# Designing a minibinder against a *Syntrophus* lytic transglycosylase domain

The target is a lytic transglycosylase domain-containing protein from *Syntrophus*; the sequence may be one domain of it. Enzymes of this family cleave the glycan strands of bacterial cell walls.

Target: MQHLKDKKADLGDRDLWIAADAIWRESQDRNVDYRLILALIEVESNYQHDVVSPDGSRGFMQLKPSTARVIAKKTDLSGNGPLNLFDPRVNIKIGVYFLSQLMTEFKTVRKALYAYNVGPHRAKRNIAKLPLHKDPQSPFTRRVMLAFQNNLSTLPAF

The site is mostly helical, with flanking loops. Trp17, Trp24, Tyr34 and Phe158 give it a broad aromatic surface, and Arg14, Asp21, Arg25 and Arg89 add charge around it.

The starting binder has 63 residues and three helices. Helix 1 supplies most of the contacts, and helices 2 and 3 add others around Trp17 and Arg14.

Starting design: MRRRLSEAEIRERLAIIRAAVRRYRRANGLGADDDQEEEILRALAEFLRRHGSVEAFPEEYVR

Predicted structure:
């Protein structure tokens, strides 16, 4: 039995530093506000890099393996073998890319977050049924937007 | 490989690292330690100036 807890005060601190660097890099590369990325990680995983949800979603940004594989082909992760979605660098790179694509496709942050949660196909169908200019209602989207607003008021712009 | 980061880029990375660490600690019921945080951020700034990434940052700075 290993006493891993005695080597570090916080298990995963180094992983958090790596995740923070990845957040900065992907925010710049994909033109996504880092404060939105922080809000999404909070709601999806509560900053737990090793979380698996009942639907199979994994890590900081709660990526399904099937979604991650499709997105990885569009990044420099293609052809690197099985994806480790518990690695913060991998998870955040794929997650921010996916979010950025959804923001471009759906035009607003609220609609992109909805599509992030339910998937882009379902989001398109459900949004198409709404009155013009109405956003889809979702507890998930509301929670992320609230966290995002808090980050906007407490964290600097870049 | 050596990379040259601007001081502005280093400040941006450090600000995001601080924000993420504080959120992680809050979410996990951990207390704040402003002195430890400042010491780590100072060491990290120097490491970023020399290496351009945090991936090789020594684990003994993270306690």
């Amino acid at each position: 039995m290993q006493h891993l807890k005695d080597k570090k005060a916080d298990l995963g601190d180094r992983d958090l530093w790596i995740a923070a660097d990845a957040i900065w890099r992907e925010s710049q590369d994909r033109n996504v506000d880092y404060r939105l990325i922080l809000a999404l990680i909070e709601v999806e995983s509560n900053y737990q890099h090793d979380v698996v949800s009942p639907d199979g979603s994994r890590g900081f940004m709660q990526l399904k393996p099937s979604t991650a594989r499709v997105i990885a082909k569009k990044t420099d992760l293609s052809g690197n073998g099985p994806l480790n979605l518990f690695d913060p660098r991998v998870n955040i790179k794929i997650g921010v890319y996916f979010l950025s694509q959804l923001m471009t496709e759906f035009k607003t942050v609220r609609k992109a977050l909805y599509a992030y949660n339910v998937g882009p196909h379902r989001a398109k169908r459900n949004i198409a049924k709404l009155p013009l200019h109405k956003d889809p209602q979702s507890p998930f989207t509301r929670r992320v937007m609230l966290a995002f607003q808090n980050n906007l008021s407490t964290l600097p712009a870049f | 490989m050596r990379r040259r980061l601007s001081e502005a880029e280093i400040r941006e990375r450090l600000a995001i690292i601080r924000a993420a660490v504080r959120r992680y600690r809050r979410a996990n019921g951990l207390g704040a330690d402003d002195d430890q945080e400042e010491e780590i951020l100072r060491a990290l700034a120097e490491f970023l100036r020399r290496h351009g990434s945090v991936e090789a940052f020594p684990e003994e700075y993270v306690r």

Everything here, structures and outcomes alike, was computed by a model scoring the interface; nothing was measured in a laboratory.

## Helix 1 against the aromatic surface

Trial 1 tested Y24A in helix 1. The interface with the target after Y24A was predicted to be far less stable, and the starting design remained the running best. Tyr24 had hydrogen-bonded to the backbone of the target's Leu11 and packed against Leu16 and Tyr47. With Ala24 the model settled on no reliable placement, so no new contacts can be read. Alanine has neither the ring nor the hydroxyl needed for those contacts, which probably explains the loss.

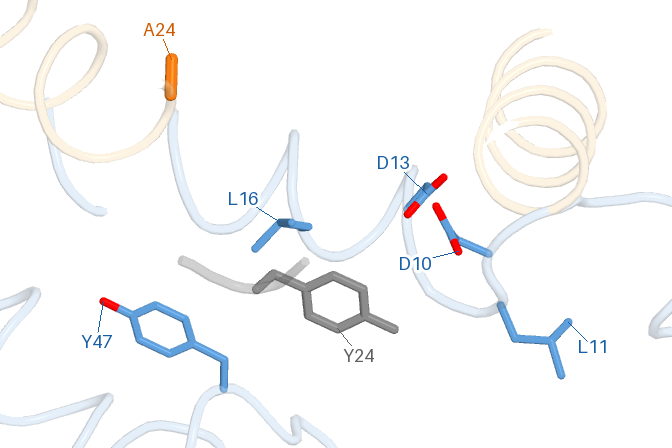
Y24A, with the old side chain in gray, the new one in orange and target residues including Leu11, Leu16 and Tyr47 in blue. These views use one predicted model apiece and draw its polar contacts as dashes; only those that persist from model to model count as bonds in the text.

Trial 2 combined R13W + I40W + V54Q, one mutation in each helix. The variant's predicted binding fell far short of the running best, which was kept. Arg13 had formed a salt bridge with the target's Asp21 and packed on Trp24. Trp13 instead packed on Ile23, Trp24, Tyr34 and Phe158 and hydrogen-bonded to the backbone of Ala20. Ile40 had packed on Trp17, but Trp40 only grazed Asp13, and Gln54 lost Val54's contacts with Ile18 and Asp21. The binder also moved on the surface, and Glu12 lost its hydrogen bond to Trp24. The lost charge pairing with Asp21 may have contributed, but the three mutations cannot be separated.

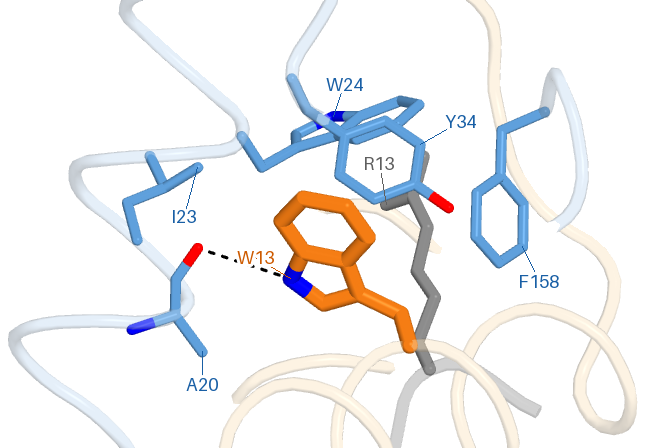
R13W beside the target's Ala20, Ile23, Trp24, Tyr34 and Phe158.

Trial 3 combined R23F + N28L, near the end of helix 1, with R63W at the C-terminus. This form of the binder was predicted to grip the target about as tightly as the running best, which did not change. Arg23 had packed on the target's Tyr47 and Leu155 and hydrogen-bonded to Asn151; Phe23 packed on Leu38, Tyr47 and Asn151. Leu28 lost Asn28's hydrogen bond to Gln48, while Trp63 gained packing on Leu4. Tyr24 also lost its bond to the Leu11 backbone. New apolar contacts may have offset the lost polar ones.

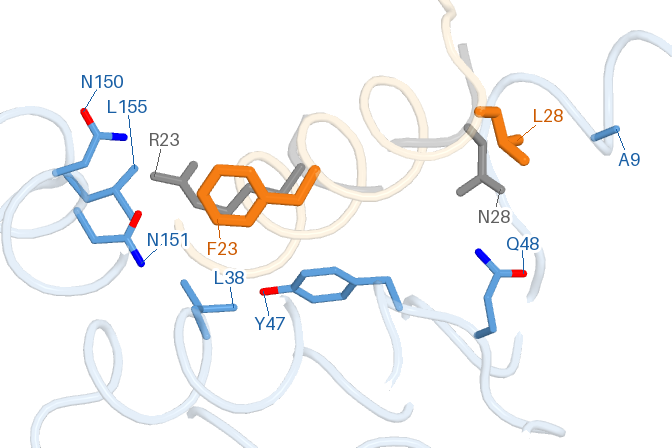
R23F and N28L near the target's Leu38, Tyr47, Gln48, Asn151 and Leu155.

Trial 4 tested E12A in helix 1. The interface after E12A was predicted to be about as stable as before, and the starting design stayed the running best. Glu12 had hydrogen-bonded to the target's Trp24 and packed on Phe158; Ala12 kept only the Phe158 contact. Nearby, Ala27 gained packing on Tyr47, and Asn28 a hydrogen bond to that residue's backbone. These gains may have compensated for the lost bond.

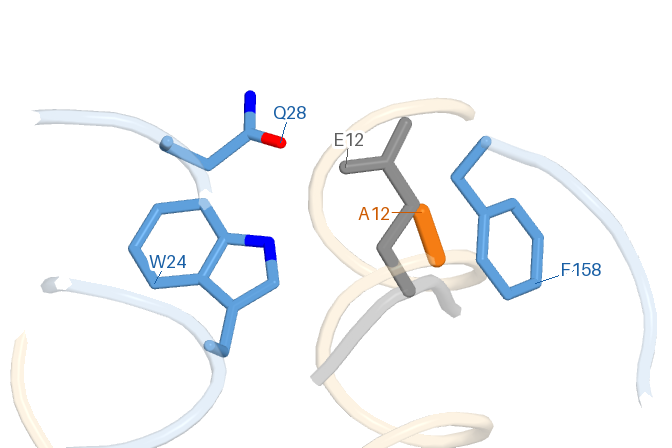
E12A beside the target's Trp24, Gln28 and Phe158.

## Helix 3 and the turn before it

Trial 5 combined V21L in helix 1 with V54E + E55D in helix 3. The variant's binding was predicted to be far weaker than the running best's, so none of the mutations was kept. In the running best, Val21 packed on the target's Leu16, Val54 packed on Ile18 and Asp21, and Glu55 formed a salt bridge with Arg89 and a backbone hydrogen bond to Arg14. The variant had no dependable placement. Glu54 would put a negative charge where Val54 had met Asp21, a plausible but unisolated cause.

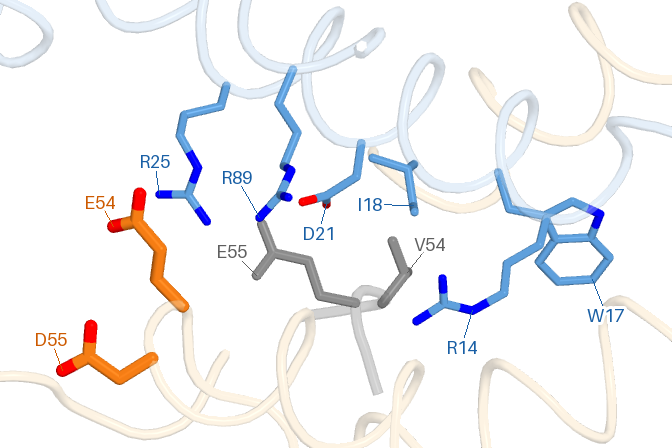
V54E and E55D near the target's Arg14, Ile18, Asp21 and Arg89.

Trial 6 tested G52A, in the loop before helix 3. This form was predicted to grip the target far less tightly, and the running best stood. Gly52 had no steady contact with the target, and the variant could not be placed with confidence, so contacts do not explain the result. Glycine allows backbone shapes that other residues disfavor, so the loop itself may have been disturbed.

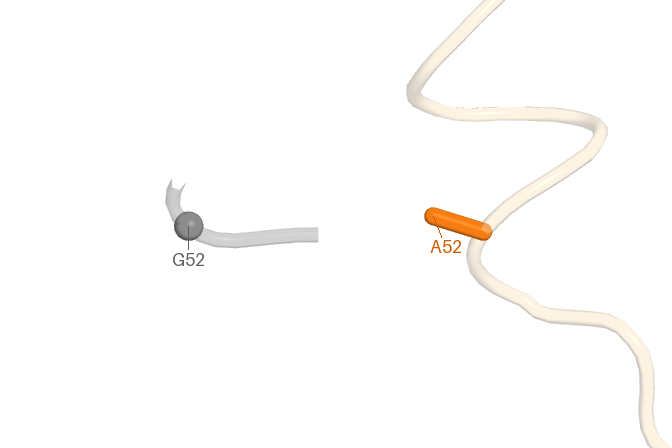
G52A in the binder's loop, with no target residue close enough to be drawn.

Trial 7 combined E12D + I17V in helix 1 with G52R in the loop. The interface was predicted to be far less stable, and the mutations were dropped. Ile17 had packed on the target's Trp17 and Ala20, and Glu12 had touched Trp24 and Phe158. Again no trustworthy placement emerged. Replacing Gly52 may have strained the loop, though the other two mutations could also have contributed.

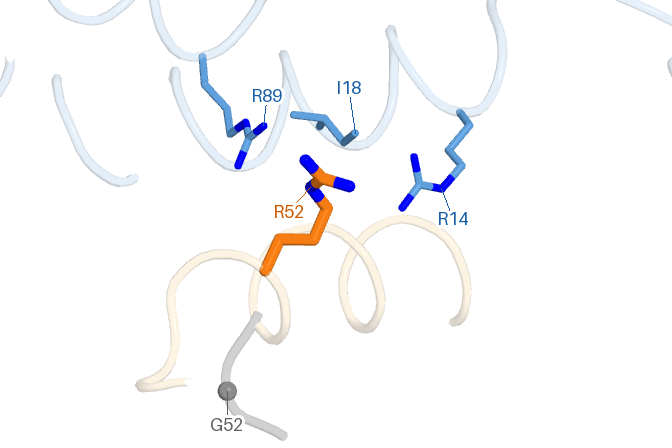
G52R near the target's Arg14, Ile18 and Arg89.

## The core of helix 1

Trial 8 tested V21T. The variant's predicted binding was far below that of the running best, which was retained. Val21 had packed on the target's Leu16; Thr21 gave no reliable placement. Threonine is close to valine in size but carries a hydroxyl, so added polarity in an apolar contact is the likeliest reason.

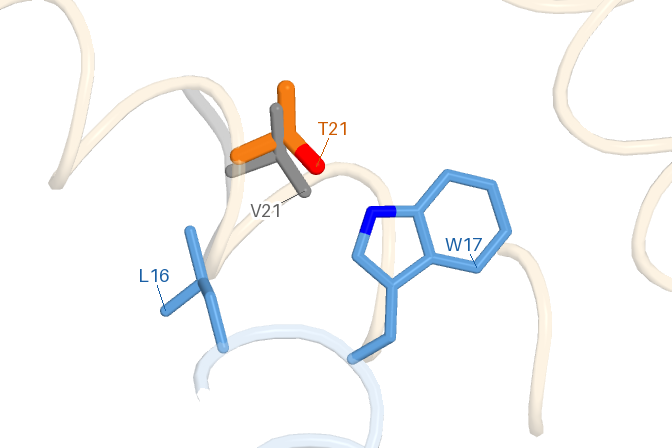
V21T facing the target's Leu16 and Trp17.

Trial 9 combined R13Y + G52R + E55Q. This form was predicted to hold the target far less tightly, and nothing was carried forward. Arg13 and Glu55 had made salt bridges with the target's Asp21 and Arg89, respectively. Neither tyrosine nor glutamine carries the charge for such a pair, which may have mattered, but the variant's placement was too uncertain to show which change did the harm.

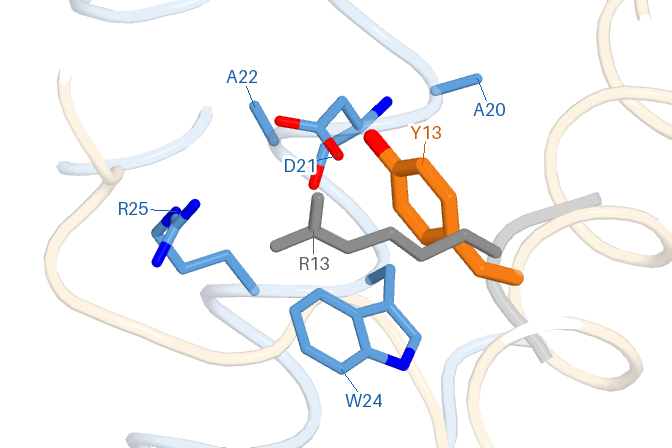
R13Y beside the target's Asp21, Trp24 and Arg25.

Trial 10 combined E9V + I16L + E55Q. The interface was predicted to be far less stable, and the running best was unchanged. Glu9 had packed on the target's Trp24, and Ile16 had sat among Ile23, Trp24, Tyr34 and Phe158. No confident arrangement replaced these contacts. Leucine is as apolar as isoleucine but shaped differently, so fit at position 16 may have suffered; the group leaves this open.

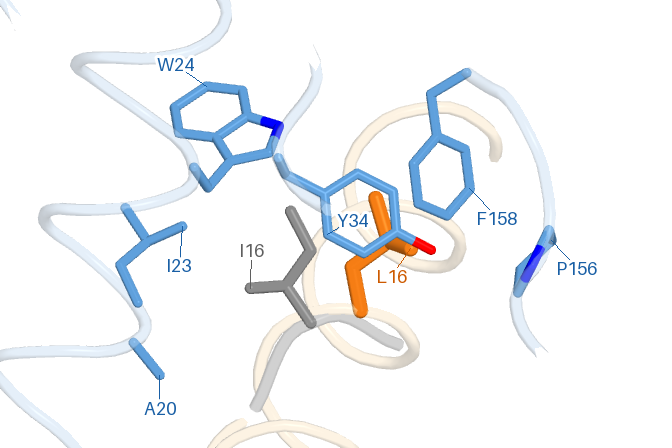
I16L among the target's Ile23, Trp24, Tyr34 and Phe158.

Trial 11 combined I16V + V21I in helix 1 with E55S in helix 3. The variant was predicted to outperform the running best and replaced it, so all three mutations were carried forward. Val16 kept Ile16's packing on the target's Ile23, Trp24, Tyr34 and Phe158. Ile21 still packed on Leu16 and added Trp17 and Ala20. Ser55 lost the contacts with Arg14 and Arg89, and Glu12's hydrogen bond moved from Trp24 to Gln28. The wider apolar contact of Ile21 may have outweighed these losses, though it was not tested alone.

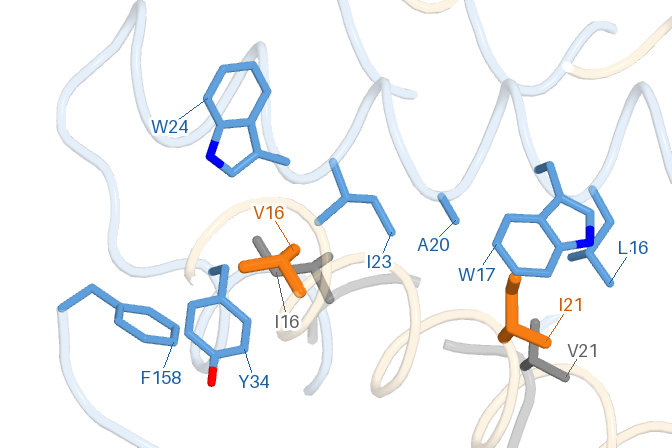
I16V and V21I against the target's Leu16, Trp17, Ala20, Trp24 and Phe158.

## Helix 1 on the new background

Trial 12 combined E12G + R13Y + A19P. This form was predicted to grip the target far less tightly than the new running best, which was kept. Gly12 lost the hydrogen bond to the target's Gln28 and nearly all contact with Phe158. Tyr13 hydrogen-bonded to Asp21 and packed on it and Trp24, but the salt bridge was gone. Pro19 still packed on Leu155. Proline fits poorly inside a helix, so distortion may have contributed, alongside the other changes.

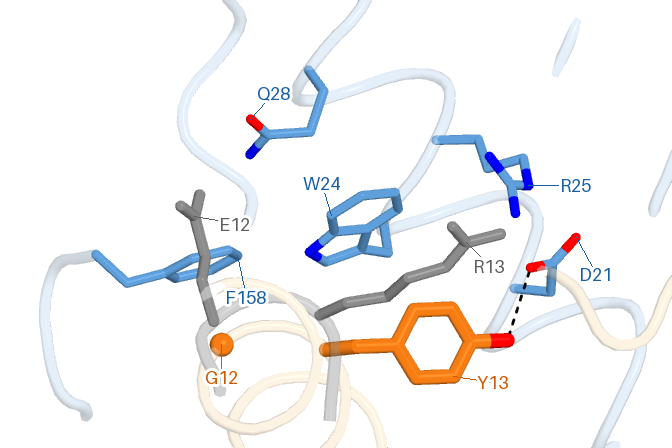
E12G and R13Y near the target's Asp21, Trp24, Gln28 and Phe158.

Trial 13 combined A19V + R23S in helix 1 with V62W near the C-terminus. The interface was predicted to be less stable, and the running best stayed in place. Val19 kept the packing on the target's Leu155, and Trp62 added Trp17 to Val62's contact with Arg14. Ser23, however, packed only on Tyr47, losing Leu38 and the hydrogen bond to Asn151. Serine's shorter reach may explain the setback, without excluding the other mutations.

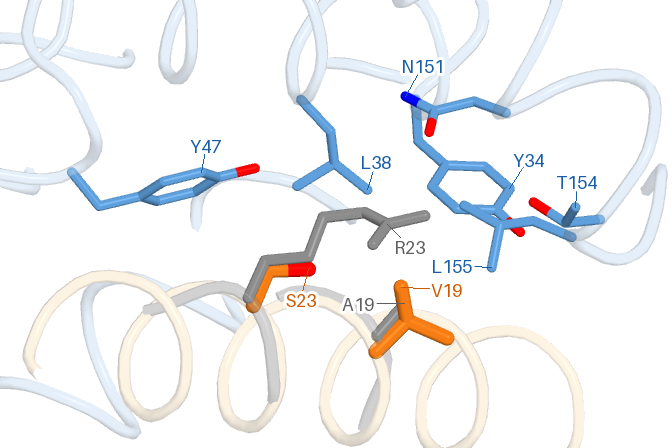
A19V and R23S near the target's Leu38, Tyr47, Asn151 and Leu155.

Trial 14 combined E12Y + R23M in helix 1 with L41I in helix 2. The variant's predicted binding was far poorer than the running best's, and the mutations were discarded. Tyr12 packed on the target's Trp24, Tyr34 and Phe158 but lost the bond to Gln28. Met23 kept Leu38 and Tyr47 but not the hydrogen bond to Asn151, and Ile41 lost Leu41's packing on Trp17. The binder also shifted. Lost polar contacts may have outweighed the added aromatic one.

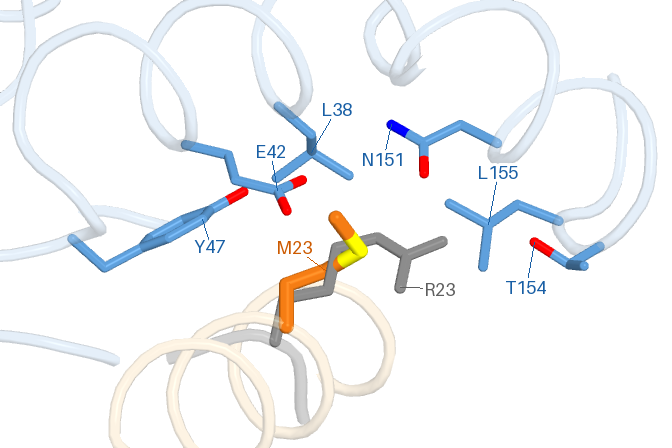
R23M near the target's Leu38, Tyr47 and Asn151.

Trial 15 tested A20P in helix 1. This form was predicted to grip the target far less tightly, leaving the running best as it was. The binder's Ala20 had packed on the target's own Ala20; with Pro20 no firm placement was found. Proline's disruption of the helix is the probable reason.

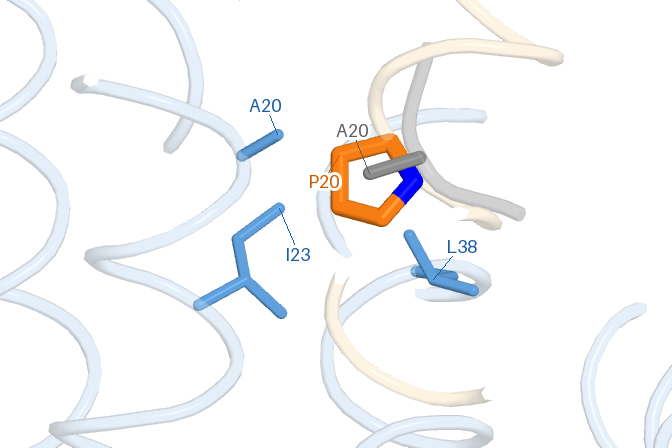
A20P beside the target's Ala20, Ile23 and Leu38.

Trial 16 combined E12Y + I21Y in helix 1 with E59Q in helix 3. The interface was predicted to be less stable, and no mutation was kept. Tyr12 kept a hydrogen bond to the target's Gln28 and packed on Trp24, Tyr34 and Phe158. Tyr21 held Leu16 and Trp17 but lost Ala20, while Gln59 lost Glu59's salt bridge with Arg14. That lost charge pair may have contributed, though the trial does not isolate it.

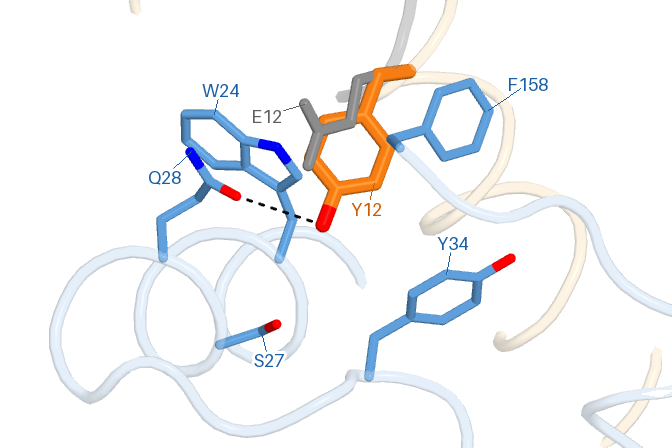
E12Y beside the target's Trp24, Gln28, Tyr34 and Phe158.

## Helix 3 beside Arg14 and Trp17

Trial 17 tested P58V in helix 3. The variant was predicted to bind better than the running best and took its place. Pro58 had made no steady contact with the target; Val58 packed on Arg14 and Trp17. The binder also shifted: Glu9 regained packing on Trp24, Glu12 regained its hydrogen bond there, and Val16 reached Ala20, while Ile21 lost Leu16. The new apolar contact with Trp17 probably helped.

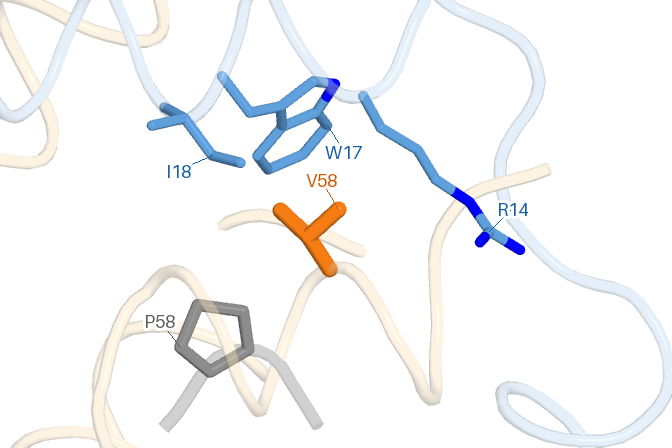
P58V beside the target's Arg14, Trp17 and Ile18.

The overall best was therefore the starting design with I16V + V21I + E55S + P58V, predicted to bind far better than the start.

Final design: MRRRLSEAEIRERLAVIRAAIRRYRRANGLGADDDQEEEILRALAEFLRRHGSVSAFVEEYVR

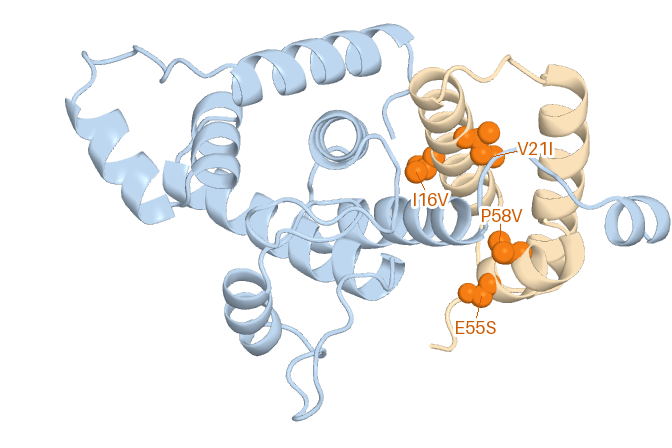
The whole final complex, with the target in pale blue, the binder in pale orange and the side chains that differ from the start as orange spheres.

## What this target wants from a binder

The predictions favored an apolar helix 1 face with polar groups at its edges. Position 16 suited valine against Ile23, Trp24, Tyr34 and Phe158. Position 21 wanted a mid-sized apolar residue: isoleucine came with a gain and threonine alone was costly, while leucine and tyrosine appeared only in losing groups. Tyr24 was worth keeping, since alanine there was costly.

Around Trp17, the final model used Ile40, Leu41, Leu44, Phe57 and Val58. Of these, only Val58 had its benefit shown by a single mutation.

Charge mattered more selectively. Arg13 paired with Asp21, and every group replacing it fared far worse, though never in isolation. Glu59 paired with Arg14, with similar doubt. Glu12 could become alanine at little predicted cost in the starting design, and Glu55 proved replaceable by serine within a winning group. Arg23 is less settled: phenylalanine came with no clear change, serine and methionine with losses.

The predictions also advise against altering Gly52, even though it does not touch the target, and against placing proline within helix 1, where A20P was costly by itself.